The target is the chemotaxis protein CheX from a Leptospiraceae bacterium.

Target sequence: MKAEVINPFLNATTTVFQDLLKVPLVRGRMLLRSSPLPSHEVAIYLTLKGKHTGTVVYSMNFDAALKIAHRLVPSLKKEELINEYRDIIGEVSNMITGNALQIFIKQGTDLDLSVPMVLDIRTRKPEVHEVQTVCIYFYSRFGLLETLIAMK

Starting minibinder sequence: MERKFTAEEQRKRIRRRAAVGKILLDFMKDHGFTDKSMERFRARFRAKMRRYRLELIRLEEEEAQ

The predicted pose of the binder on its target:
Amino acid sequence: MKAEVINPFLNATTTVFQDLLKVPLVRGRMLLRSSPLPSHEVAIYLTLKGKHTGTVVYSMNFDAALKIAHRLVPSLKKEELINEYRDIIGEVSNMITGNALQIFIKQGTDLDLSVPMVLDIRTRKPEVHEVQTVCIYFYSRFGLLETLIAMK
Amino acid sequence: MERKFTAEEQRKRIRRRAAVGKILLDFMKDHGFTDKSMERFRARFRAKMRRYRLELIRLEEEEAQ
Repeated sequence: MKAEVINPFLNATTTVFQDLLKVPLVRGRMLLRSSPLPSHEVAIYLTLKGKHTGTVVYSMNFDAALKIAHRLVPSLKKEELINEYRDIIGEVSNMITGNALQIFIKQGTDLDLSVPMVLDIRTRKPEVHEVQTVCIYFYSRFGLLETLIAMK
Repeated sequence: MERKFTAEEQRKRIRRRAAVGKILLDFMKDHGFTDKSMERFRARFRAKMRRYRLELIRLEEEEAQ
């Protein structure tokens, strides 16, 4: 698995948590998986194109997603948060996407990323294919963030 | 089962999305998203912000009628 893809996502995720959400993010274990199948209730999907073709998936449990969304928009009441958290998480993941793209461009790496798609996998499960996947865990006071990077 | 939002609820939702957009624009400026190489990314974001503004105008016009 290529560090030129993995390291930008690690750096971008940390930067967004530290600078947008104003919380530290601690990197945990890195594992190999057979597919980018998310383990948790809320998933965010990105398509990777260019020199490499693949998928990036972030997943987190429902409470973590609500905490992240509330951190960005603290004025939301609980009912509003439950109804709107997906849009807010989508914007956070879009900033991670932008940070990663900036790093790719600076490194001269021919890679591009799609707009993120946010799913509640309790109600809609995407189809995923078997492909070598790197799984990276992140921890914050909001909970666990699972990051899955699959490249063909 | 999808719940319909009142006009006031929809206006509040759109205002929140626009307010989040302002926070994100500041983040983008601080992190170098202003480079020419990032123009496609910025254009998509600006188009989204314009849609929120237009939707809010439409909702306010419907309220006045």

Every structure here is a prediction, and every statement about binding is inferred from those structures rather than measured.

The first mutant carries G32Q and Y52R, and the predicted effect is negative. In the binder's loop, Q32 makes a backbone hydrogen bond to target Q102, but neighbouring F33 loses its own. On helix 2, R52 forms salt bridges with target D87 and E91, where the tyrosine only grazed E91. Binder F41 meanwhile shifts from target M95 to L101. The new charge pairs look attractive, and the contacts do not clearly explain the decline.

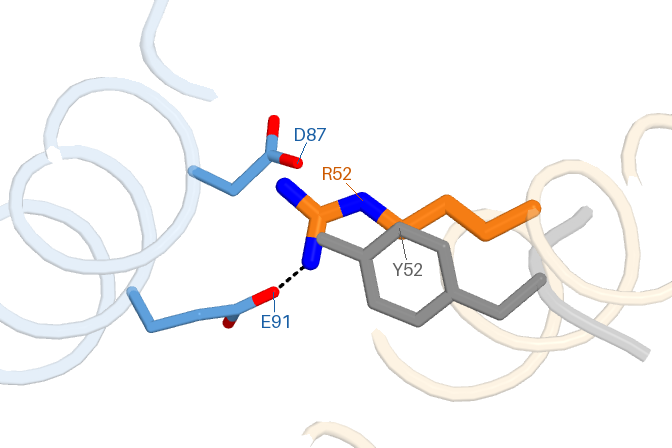
Y52R beside target D87 and E91, with the old binder laid onto the new pose, the old side chain gray, the new one orange and target residues blue. Here and below, any dashes link polar atoms that lie close in one sampled model; the description keeps to bonds found in a majority of the models.

H31K with F41H also has a negative predicted effect against the starting design, still the incumbent. In the loop, K31 trades the histidine's hydrogen bond to target D19 for a salt bridge and gives up a backbone bond to target Q102. On helix 2, F41 lay across target N94, M95 and G98, whereas H41 rests against target L113. A smaller, more polar ring probably covers that helical surface less well.

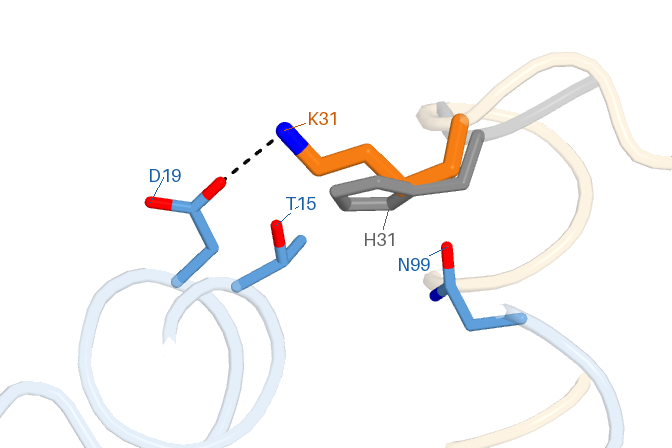
H31K with target T15, D19 and N99.

For F41Q and F45Y, both on helix 2, the predicted effect is negative. Y45 hydrogen-bonds to target E91 and leans on it and M95, residues that F45 only brushed. Q41, however, keeps no lasting contact with the target. The gain one turn along the helix apparently cannot make up for removing the ring at 41.

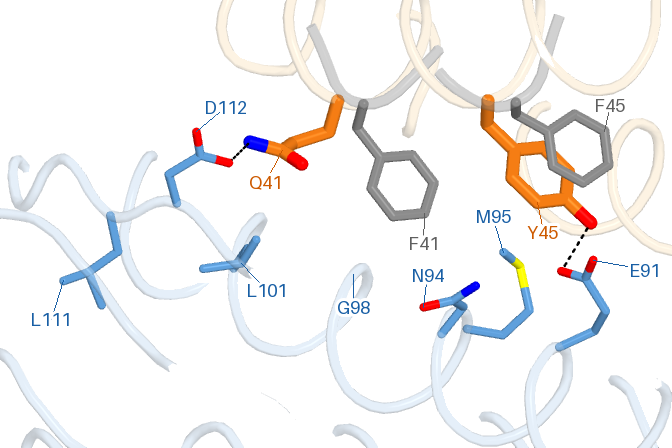
F41Q and F45Y among target E91, N94, M95, G98 and L101.

Pairing I23H with R44Y has a strongly negative predicted effect. The mutant cannot be placed reliably, so there are no new contacts to read. In the incumbent, I23 on helix 1 skims target L20 and L72, and R44 on helix 2 skims target L113 and V115. Such light contacts do not explain so large a change.

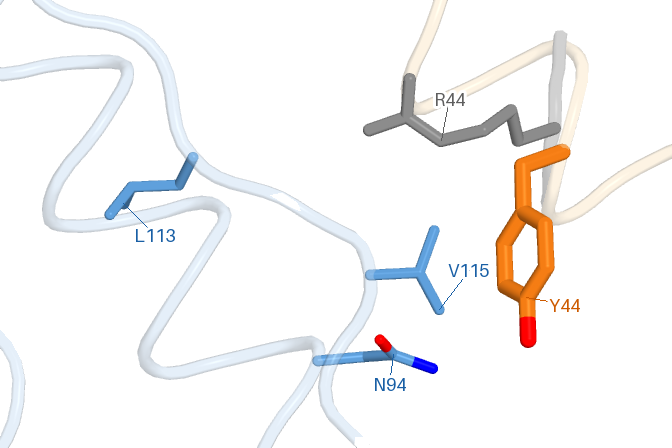
R44Y near target N94, L113 and V115.

With F27L and R44I, the predicted effect is again strongly negative. No dependable binding mode emerges. F27 on helix 1 had been resting among target V16, D19, L20 and M95, a mostly hydrophobic patch that leucine may be too small to fill. But this mutant, like the previous one, also removes R44, so the cause stays open.

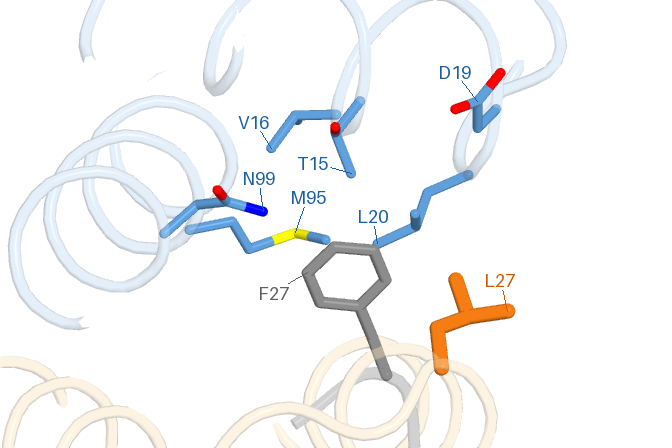
F27L with target T15, V16, D19, L20 and M95.

I23V and F41L together give a negative predicted effect. V23 grazes target L20 and L72 just as the isoleucine did. L41 retains only a faint touch on target N94, leaving M95 and G98. Since leucine is also nonpolar, the inference is that position 41 needs the reach and flat face of a large ring as well as hydrophobicity.

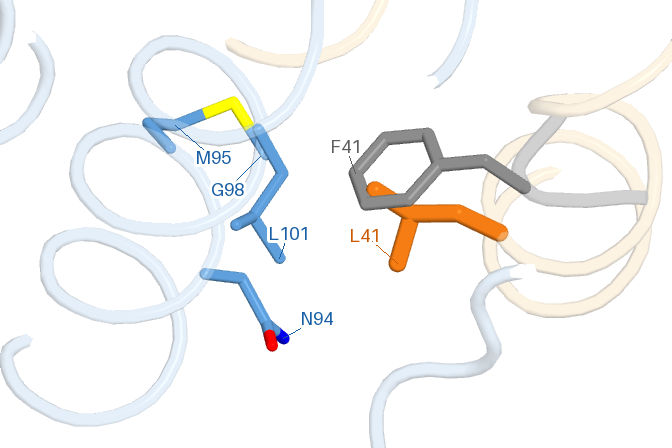
F41L facing target N94, M95, G98 and L101.

The predicted effect of F27W with F41Y is strongly positive. W27 keeps target V16, L20 and M95 and exchanges D19 for T15. Y41 stays on target M95, lies against E91 and hydrogen-bonds to that carboxylate, which phenylalanine cannot do. The binder's loop resettles too: backbone bonds from H31 and F33 to target Q102 give way to bonds from H31, G32 and T34 to target N99, K106 and Q102, respectively. Both rings plausibly fit better by keeping their nonpolar faces while extending their reach, though neither can take the credit alone. This mutant becomes the incumbent.

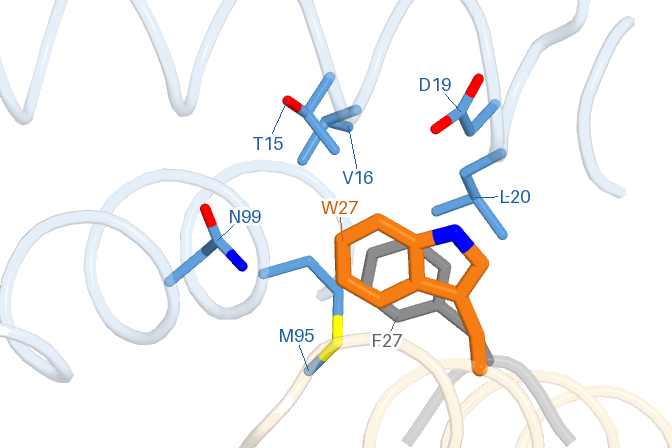
F27W with target T15, V16, D19, L20 and M95.

R3S with R13K is about neutral in its predicted effect, and neither replacement is kept. R3, in the binder's N-terminal loop, only brushed target E79 and N83, and serine has no steady partner. On helix 1, K13 touches target E84 more lightly than the arginine did. These contacts appear to contribute little.

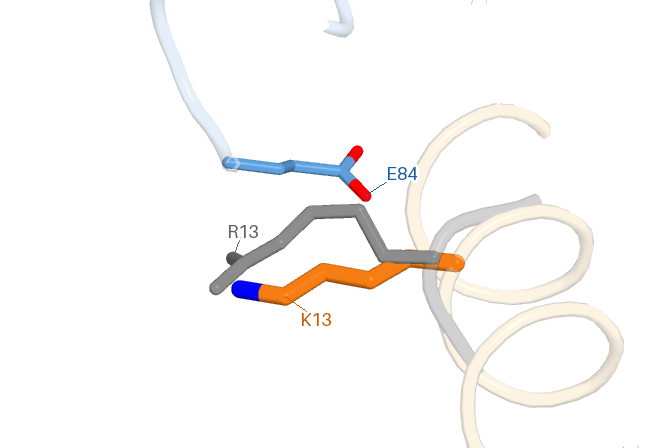
R13K next to target E84.

R17E and L24V, both on helix 1, have a strongly negative predicted effect. R17 formed salt bridges with target D87 and E91, and E17 puts a negative charge beside those same carboxylates. L24 spanned target L20, E91 and M95, whereas V24 reaches only M95, and binder M28 and Y41 both lose their hold on that methionine. Repulsion and a loosened hydrophobic centre could each account for the result.

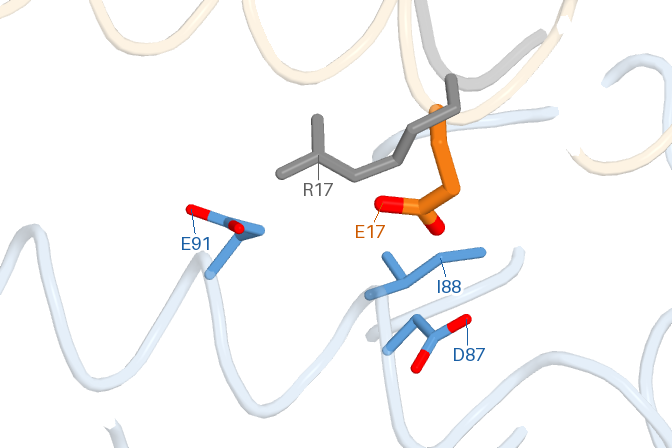
R17E with target D87, I88 and E91.

For K12Y with L24T, the predicted effect is strongly negative as well. The model finds no convincing placement. K12 on helix 1 had only a glancing contact with target E80, while L24 sat in the middle of the interface. The short, polar threonine is therefore the likelier problem, as it would struggle to span target L20 and M95.

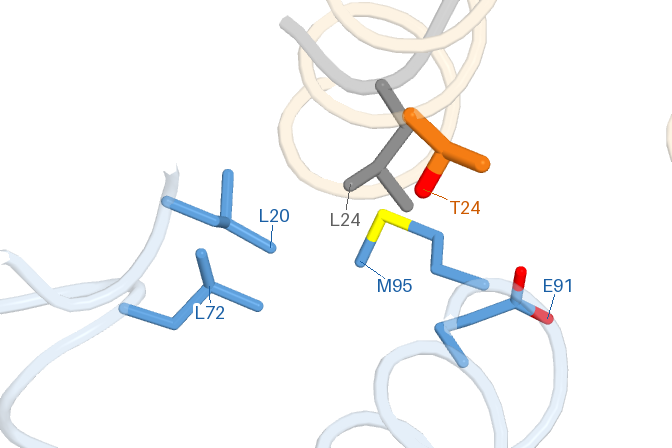
L24T among target L20, L72, E91 and M95.

Combining R3Y and K48Y yields a negative predicted effect. Y3 gains a firmer contact with target N83. On helix 2, though, K48 had salt bridges to target D87 and E91, and Y48 merely skims target D87 and V115. Binder R13 and Y52 pick up D87, but seemingly do not substitute for a lysine that serves both acids.

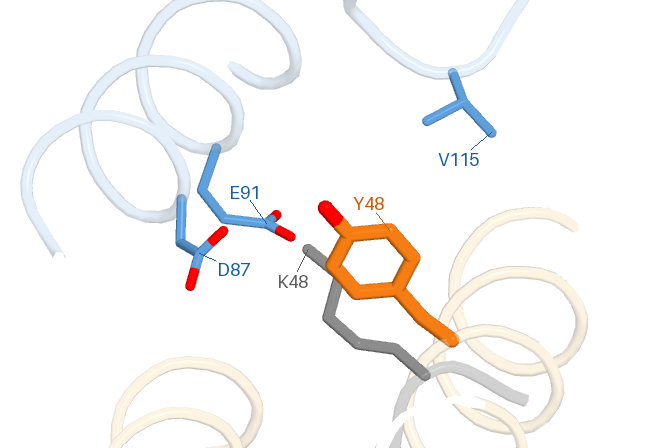
K48Y with target D87, E91 and V115.

R13P with K48R has a strongly negative predicted effect. P13 still touches target E84, and R48 keeps the salt bridge to target E91 but not to D87. Farther away, the loop loses its backbone bonds to target N99 and K106, and H31 replaces T34 on target Q102. Proline lacks the amide hydrogen a helix needs and may distort helix 1, although arginine may also fit position 48 less well than lysine.

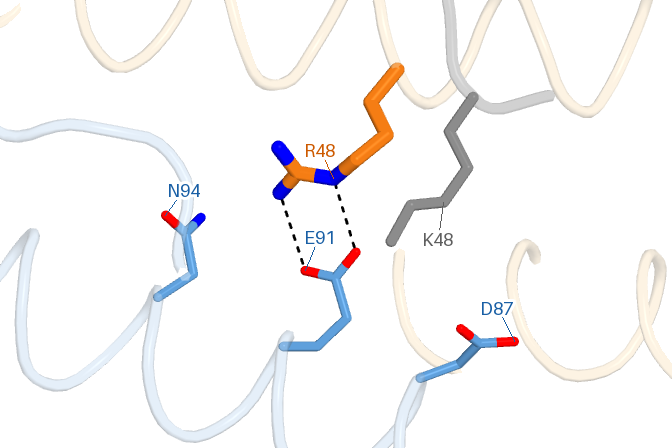
K48R with target D87, E91 and N94.

When K12M accompanies F33M, the predicted effect is strongly negative. The complex is too uncertain to interpret. In the incumbent, F33 extends from the loop over target G98, N99 and Q102. Glycine leaves a shallow, open surface on a helix, which a flat ring may cover better than a flexible methionine. A cost from losing K12, near target E80, cannot be excluded.

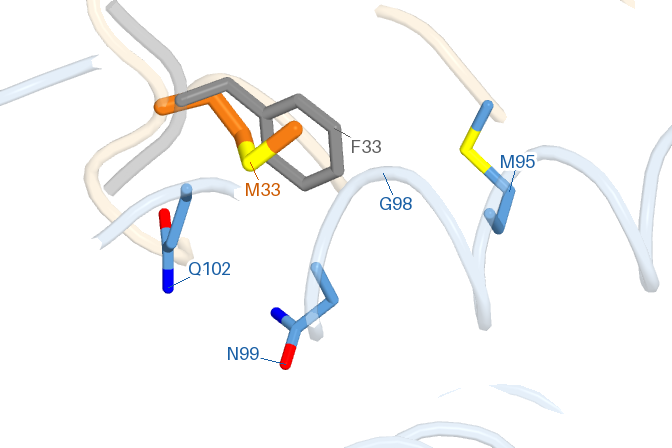
F33M over target M95, G98, N99 and Q102.

L24N with Y41L likewise gives a strongly negative predicted effect. Again the binder has no trustworthy position. L24 and Y41 had met target E91 and M95 from opposite helices of the binder. Asparagine would bring a polar amide into that hydrophobic contact, and leucine cannot supply the tyrosine's hydrogen bond, so both replacements probably undermine the same spot.

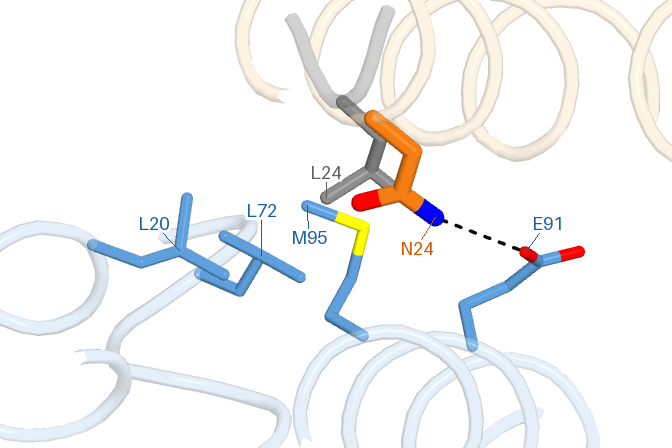
L24N among target L20, L72, E91 and M95.

For R16H and R17A, neighbours on helix 1, the predicted effect is positive. R16 touched target L76 and formed salt bridges with E80 and E84; H16 nestles against all three and hydrogen-bonds to E84. A17 gives up the salt bridges to target D87 and E91, which binder K48 still engages. Binder K12 now pairs with target E80, and binder V20 settles against target E91. Shorter side chains may let the helix seat more snugly, outweighing the lost charge pairs. Position 17 evidently can do without a positive charge, so any harm from the earlier glutamate more likely came from repulsion. Both replacements pass into the new incumbent.

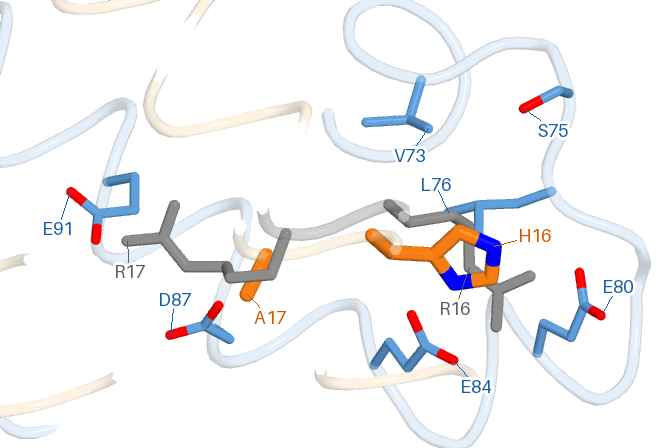
R16H and R17A with target L76, E80, E84, D87 and E91.

A18Q with F33W leaves a roughly neutral predicted effect, so the incumbent stands. Position 18 on helix 1 has no steady target contact with either side chain. W33 keeps target G98, N99 and Q102, adds a hydrogen bond to N99 and reaches M95, while binder W27 loses M95. The larger ring seems to be tolerated, with its gains perhaps offset by that loss.

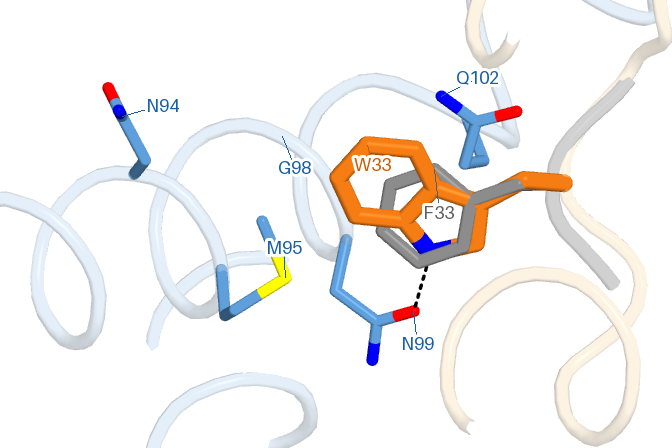
F33W over target N94, M95, G98, N99 and Q102.

The predicted effect of V20Y and F33T is negative. On helix 1, Y20 adds target V73 and I88 to the valine's contact with E91. T33 holds only target Q102, uncovering G98 and N99, and binder K48 loses its salt bridge to target D87. The missing ring at 33 is a plausible cause, though the bulky tyrosine may also shift the fit.

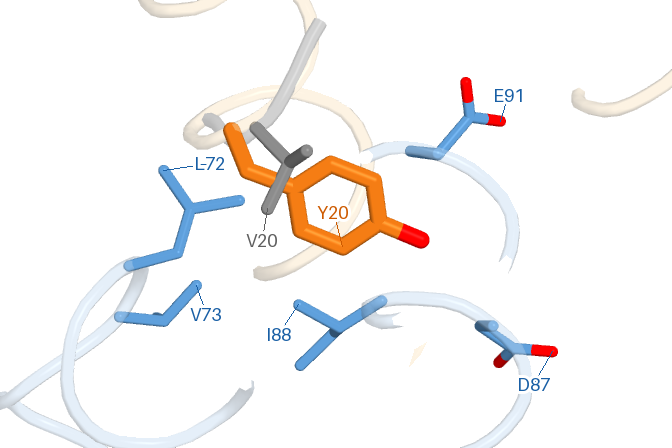
V20Y with target L72, V73, D87, I88 and E91.

R3S with V20K produces a strongly negative predicted effect. No reliable arrangement of the two chains is found. R3 only grazed target N83, and R3S was tolerated in an earlier mutant, so suspicion falls on K20. Although the valine rests against acidic target E91, the site is also bordered by target L72, V73 and I88, where a charged amine may be poorly accommodated.

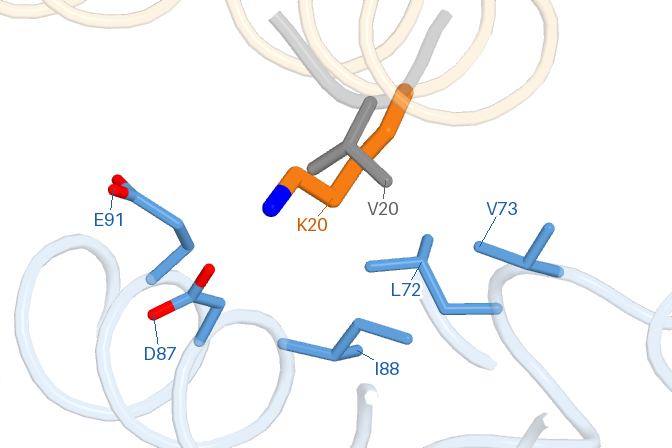
V20K with target L72, V73, D87, I88 and E91.

The best design overall carries R16H, R17A, F27W and F41Y. It has a confidently modelled interface, and its predicted binding is far better than that of the starting design.

Final sequence: MERKFTAEEQRKRIRHAAAVGKILLDWMKDHGFTDKSMERYRARFRAKMRRYRLELIRLEEEEAQ

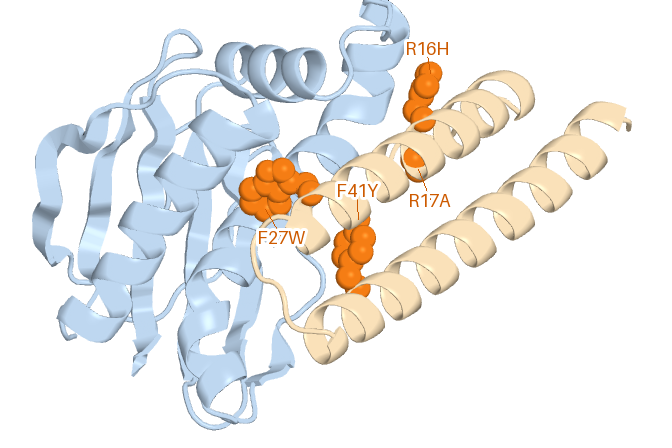
The final complex, with the target pale blue, the binder pale orange and the side chains that differ from the start as orange spheres.

Because the replacements came in pairs, preferences at single positions remain inferences. The predictions favor a hydrophobic centre around target M95 and L20, built from binder L24, M28 and large rings at 27 and 41. Tryptophan at 27 reaches target T15 and V16, and tyrosine at 41 adds a hydrogen bond to target E91. Binder position 33 does best with phenylalanine or tryptophan over target G98 and N99, in a loop that hydrogen-bonds to target D19, Q102 and K106.

Around that centre, the target's acids are best met selectively: binder K48 at D87 and E91, K12 at E80, H16 at E84, and R40 and R44 at D112. Small nonpolar residues suit binder positions 17 and 20, and extra salt bridges do not guarantee a gain. The predictions argue against shorter or polar side chains at 24, giving up the large rings at 27, 33 or 41, an acid at 17, lysine at 20 and proline within helix 1.